The target is a plasmid stabilisation system protein from Cardiobacterium: MYRIRWRNLATAALEDIAAYIAEDNYYAAMRMVGKIRSATDNMIAFMPWMFPADDNRPDLRICTLARPYLIYYRILEDEYTVEIIDIIHAARGSKR

The starting binder is an antibody Fv, numbered sequentially along each chain: VH: EVQLQQSGAELVKPGASVKLSCTASGFISRLSEAHWVKQRPEQGLEWIGRISIKKGNTKYDPKFQGKATITADTSSNTAYLQLSSLTSEDTAVYYCARIFSMSYWGQGTTLTVSS VL: DIVLTQSQKFMSTSVGDRVSVTCKASQNVNYFLAWYQQKPGQSPKALIYSAFLRASGVPDRFTGSGSGTDFTLTISNVQSEDLAEYFCQQHYEFPFTFGGGTKLEIK

The site is a largely helical stretch of the target running from Asn8 to Arg37, together with Trp6 on a strand. The heavy chain meets the acidic residues Glu15, Asp16, Glu23 and Asp24, the light chain covers Trp6, Thr11, Val33 and Arg37, and both reach Tyr26 and Met30. All structures and binding outcomes here are computed, and none is measured.

The first step is light-chain Y92H, in CDR-L3, where the tyrosine only grazes the target's Tyr27 and Met30. Put simply, the binder is predicted to hold about as tightly as before. The variant has no reliable pose, so its contacts are unknown, and the starting design remains the parent.

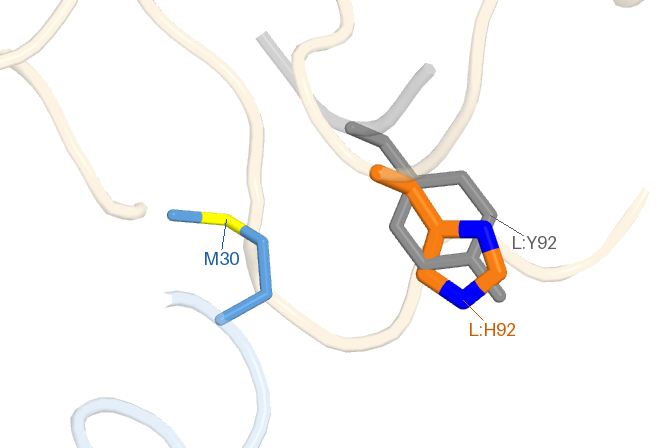
Light-chain Y92H beside the target's Met30, with the old side chain gray, the new one orange and target residues blue. These views use one predicted model apiece and draw its polar contacts as dashes; the text goes by what most predictions agree on, which may be fewer bonds.

Light-chain Y31D replaces a CDR-L1 tyrosine that rests against the target's Arg37. Compared with the parent, the computed outcome is negative for binding. No dependable pose emerges. Aspartate might seem a natural partner for arginine, but it gives up packing surface and may be repelled by the target's nearby Asp41.

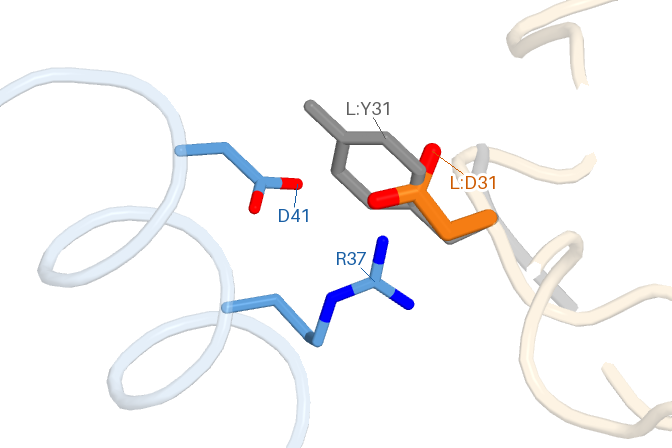
Light-chain Y31D, overlaid on the parent's pose, with the target's Arg37 and Asp41.

Heavy-chain R50D reverses the charge of a CDR-H2 residue that brushes the target's Ala22 and Tyr26. The substitution impairs predicted binding and leaves the pose uncertain. Such light contacts explain little, though a new carboxylate may be unwelcome near the target's Glu23.

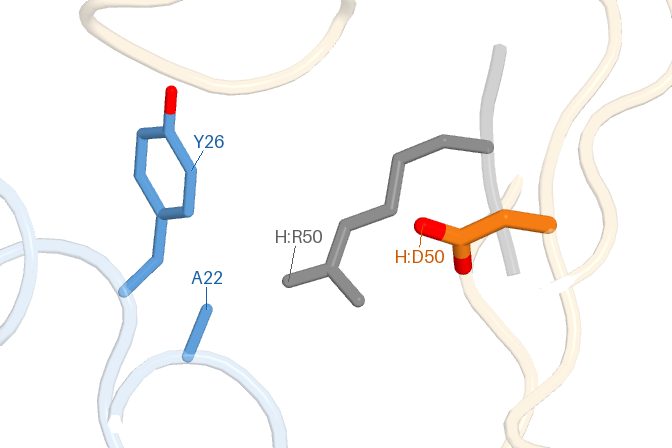
Heavy-chain R50D with the target's Ala22 and Tyr26.

Light-chain E93F alters a CDR-L3 glutamate in marginal contact with the target's Tyr27. Once it is introduced, the modelled interaction persists essentially unaltered. The new ring does lie against Tyr27, but this contact apparently adds little, and it is not carried forward.

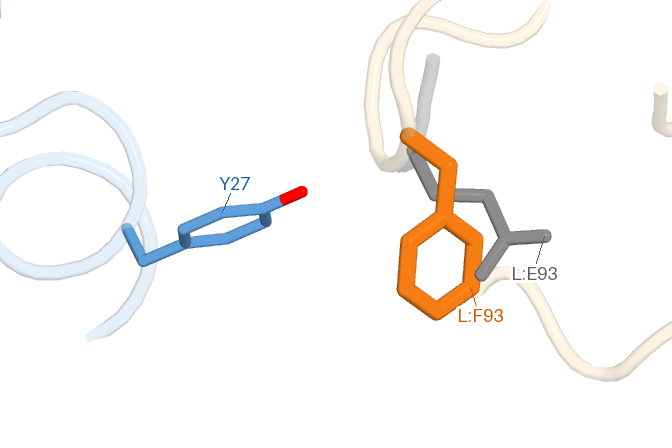
Light-chain E93F with the target's Tyr27.

Heavy-chain S52R replaces a CDR-H2 serine that hydrogen-bonds to the target's Glu23. Judged against the parent, the variant's predicted hold is looser, and its placement is unsettled. Arginine complements the glutamate's charge, but it is probably too large for the space the serine occupies.

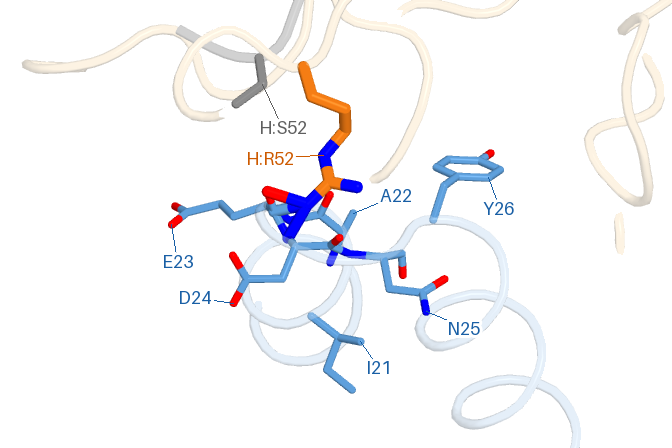
Heavy-chain S52R with the target's residues Ile21 through Tyr26.

Heavy-chain F100G removes the CDR-H3 ring that sits against the target's Ala18, Tyr26 and Met30. This variant is expected to underperform the parent, and it yields no trustworthy pose. Small alanines leave room on a helix face for a large nonpolar group, and glycine presumably leaves that room empty while loosening the loop.

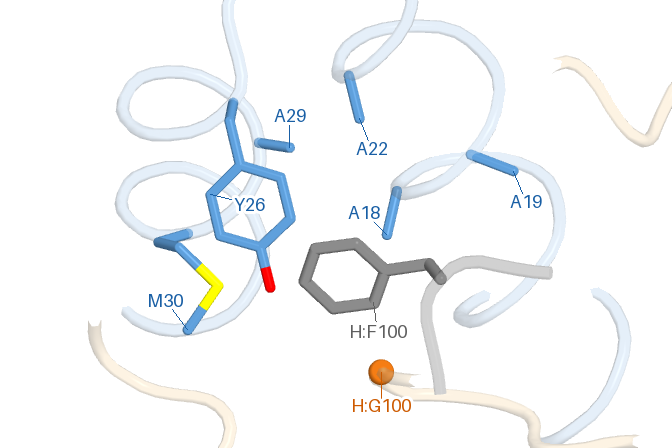
Heavy-chain F100G, overlaid on the parent's pose, with the target's Ala18, Ala19, Ala22, Tyr26, Ala29 and Met30.

Light-chain L53Q changes a CDR-L2 leucine that lies on the target's Trp6. In the prediction, the binder now sticks less tightly. Its pose is unresolved, but a polar amide is likely a poorer cover for the indole than leucine's branched hydrocarbon.

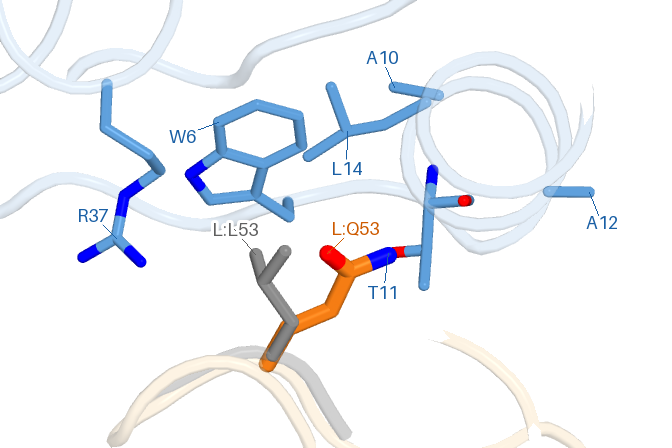
Light-chain L53Q, overlaid on the parent's pose, with target residues including Trp6, Leu14 and Arg37.

Heavy-chain N57E acts on a CDR-H2 asparagine that just reaches the target's Glu23. The computed outcome is positive for binding, and the variant becomes the parent. The glutamate itself makes no lasting contact with the target. Elsewhere, heavy-chain Glu33 and Lys55 gain packing against the target's Tyr26 and Asp24, respectively, and light-chain Phe52 settles against Trp6. The benefit may therefore be indirect, through a shift in how the loops sit.

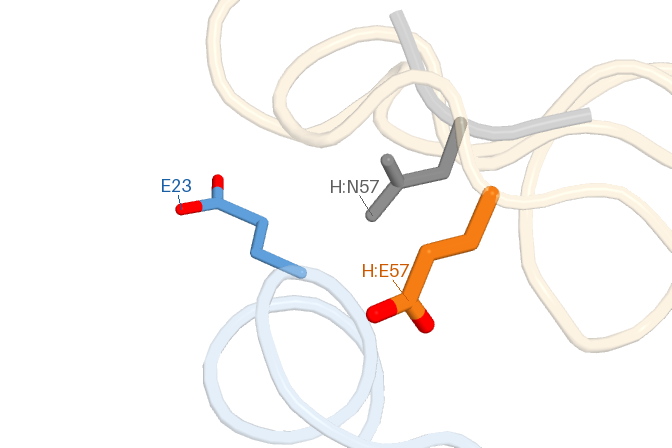
Heavy-chain N57E with the target's Glu23.

Light-chain F94Y adds a hydroxyl to a CDR-L3 ring that leans on the target's Tyr26 and Tyr27. Small as it is, the substitution impairs predicted binding. With no secure pose the cause is uncertain, but the hydroxyl may be crowded or buried without a hydrogen-bond partner.

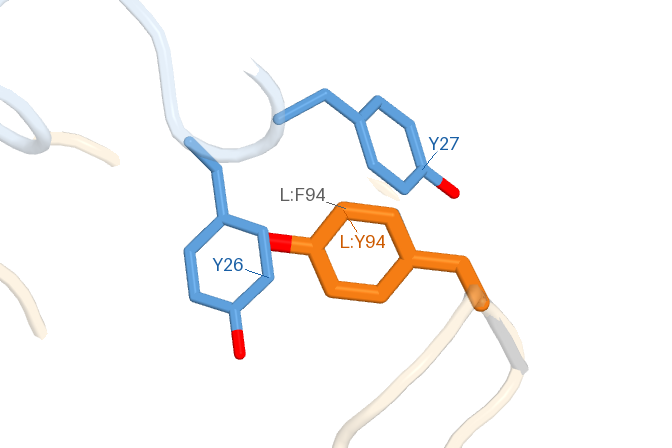
Light-chain F94Y, overlaid on the parent's pose, with the target's Tyr26 and Tyr27.

The next step, E33I/F52D, changes both chains. Heavy-chain Glu33, in CDR-H1, lies against the target's Tyr26, and light-chain Phe52, in CDR-L2, against Trp6 and Arg37. Once the pair is introduced, the modelled interaction strengthens, and both substitutions pass into the parent.

Heavy-chain Ile33 now packs against the target's Ala22, while light-chain Asp52 forms a salt bridge with Arg37, which also gains a hydrogen bond from light-chain Ser50. The target's Glu15 trades its hydrogen bond with heavy-chain Ser103 for backbone bonds with heavy-chain Phe100 and Ser101. Both new side chains suit their neighbors, one nonpolar and one charged, but this step cannot divide the credit between them.

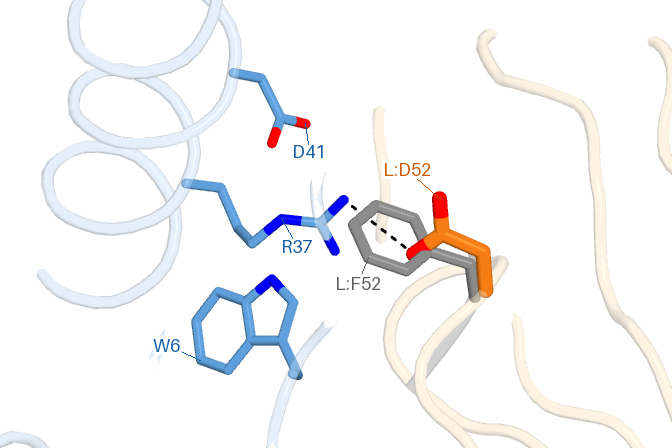
Light-chain F52D with the target's Trp6, Arg37 and Asp41.

Heavy-chain S52H returns to the CDR-H2 serine, which in this parent only skims the target's Glu23. The variant's predicted hold is far looser. Histidine presses against Glu23, but two hydrogen bonds disappear elsewhere: heavy-chain Phe100's backbone bond to the target's Glu15, and light-chain Ser50's bond to Arg37. As with arginine, the likely fault is bulk, which here seems to disturb the fit across the site.

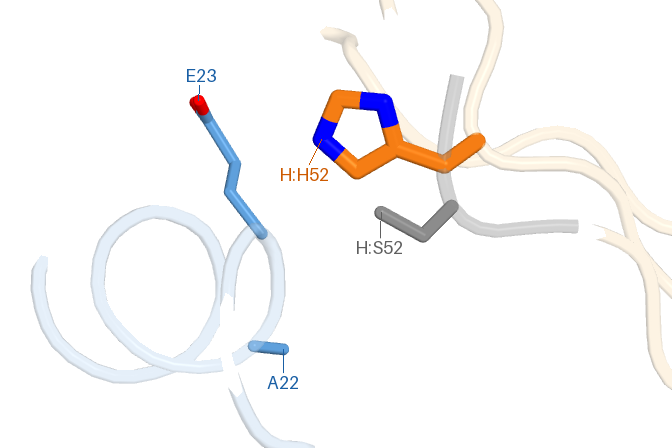
Heavy-chain S52H with the target's Ala22 and Glu23.

Heavy-chain S29Y enlarges a CDR-H1 residue that has no consistent contact with the target. The variant matches the parent in predicted binding and is set aside. The tyrosine just reaches the target's Asp16, probably too glancingly to matter.

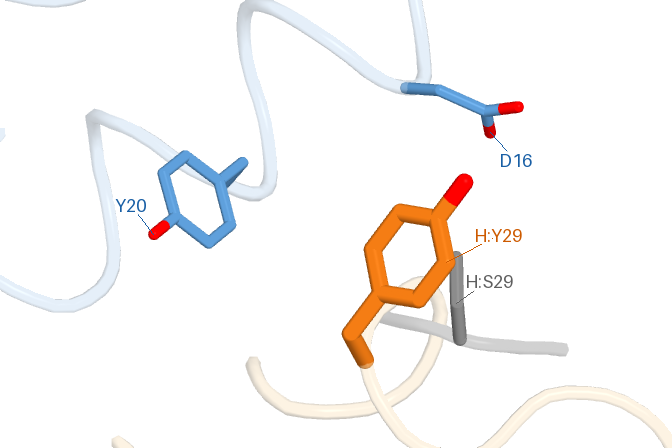
Heavy-chain S29Y with the target's Asp16 and Tyr20.

Light-chain R54G strips the side chain from a CDR-L2 arginine in faint contact with the target's Thr11. The binder is expected to stick much as before, and the parent stands. Glycine keeps the same faint contact, suggesting that the arginine side chain contributes little.

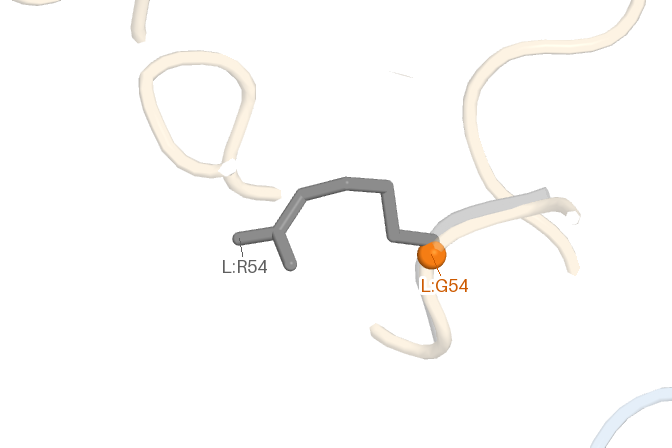
Light-chain R54G, with no target residue near enough to be drawn.

Light-chain Y92R revisits the CDR-L3 tyrosine, which now rests on the target's Met30. The computed outcome is flat for binding, so the tyrosine stays. Arginine also lies against Met30, presumably through its aliphatic stem. Together with the histidine result, this points to a tolerant position.

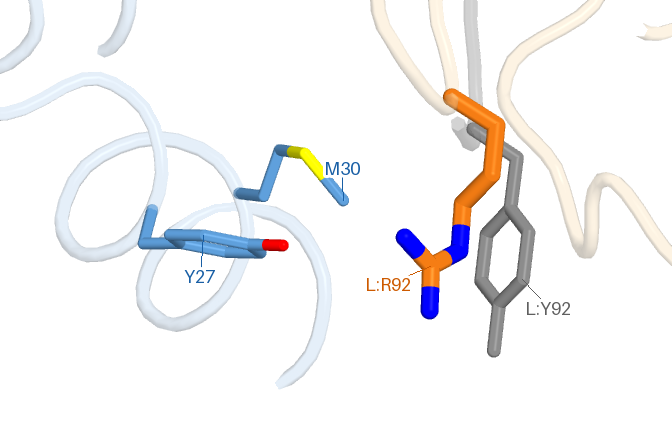
Light-chain Y92R with the target's Tyr27 and Met30.

Light-chain Y31L replaces the CDR-L1 tyrosine, which in this parent lies against the target's Arg37 and Asp41 and hydrogen-bonds to the latter. The substitution improves predicted binding and is carried forward. Leucine keeps only the packing on Arg37, and heavy-chain Phe100 loses its backbone bond to the target's Glu15, so the contacts alone do not explain the gain. Given the aspartate result, a compact nonpolar group may simply fit best along the arginine's stem.

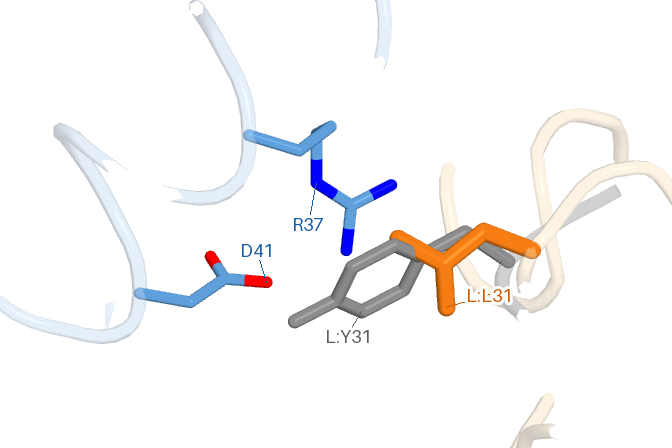
Light-chain Y31L with the target's Arg37 and Asp41.

Light-chain D52L removes the CDR-L2 carboxylate paired with the target's Arg37. Once it is introduced, the modelled interaction weakens sharply, and the parent is retained. Leucine still touches Arg37, but the salt bridge is gone, as are hydrogen bonds from light-chain Ser50 to Arg37 and from light-chain His91 to the target's Tyr26. Aspartate probably holds the arginine in a way that nonpolar contact cannot, which supports a role for it in the earlier double substitution.

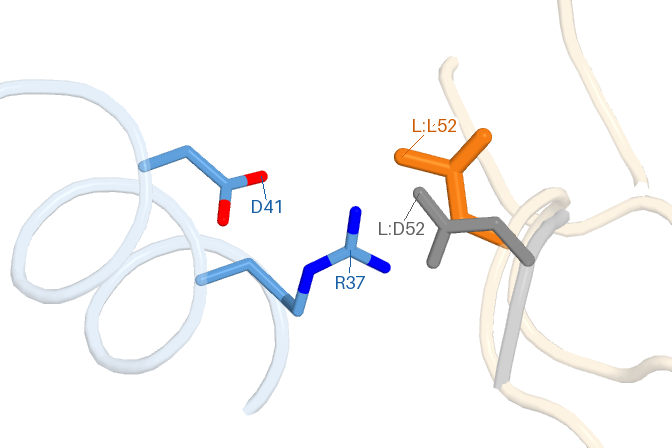
Light-chain D52L with the target's Arg37 and Asp41.

The best design carries heavy-chain E33I/N57E and light-chain Y31L/F52D. It is predicted to bind far better than the starting design, with moderate confidence in the modelled interface: VH: EVQLQQSGAELVKPGASVKLSCTASGFISRLSIAHWVKQRPEQGLEWIGRISIKKGETKYDPKFQGKATITADTSSNTAYLQLSSLTSEDTAVYYCARIFSMSYWGQGTTLTVSS VL: DIVLTQSQKFMSTSVGDRVSVTCKASQNVNLFLAWYQQKPGQSPKALIYSADLRASGVPDRFTGSGSGTDFTLTISNVQSEDLAEYFCQQHYEFPFTFGGGTKLEIK

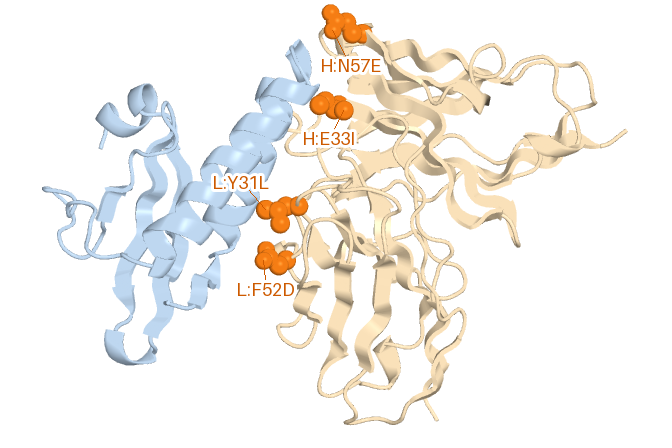
The final complex, with the target pale blue, the binder pale orange and side chains that differ from the start as orange spheres.

The predictions favor a binder that surrounds the target's Arg37 with complementary groups: a carboxylate at light-chain 52, hydrogen bonds from light-chain Ser50, and leucine at light-chain 31. The target's nonpolar surface calls for nonpolar cover, with light-chain Leu53 on Trp6, light-chain Phe94 on Tyr26, and heavy-chain Phe100 across Tyr26 and the neighboring alanines. Heavy-chain Ile33 fits beside the target's Ala22, although its separate contribution is untested.

Along the acidic residues, the favored design keeps heavy-chain serines at Glu15 and Glu23 and heavy-chain Lys55 at Asp24. Glutamate at heavy-chain 57 helps without steady contact, whereas the substitutions tried at heavy-chain 29 and light-chain 54, 92 and 93 make little difference.

The predictions argue against bulk at heavy-chain 52, loss of the ring at heavy-chain 100, aspartate at heavy-chain 50 or light-chain 31, added polarity at light-chain 53 or 94, and trading the light-chain 52 salt bridge for plain packing. An opposite charge nearby is not enough on this target, since the side chain must also suit the space around it.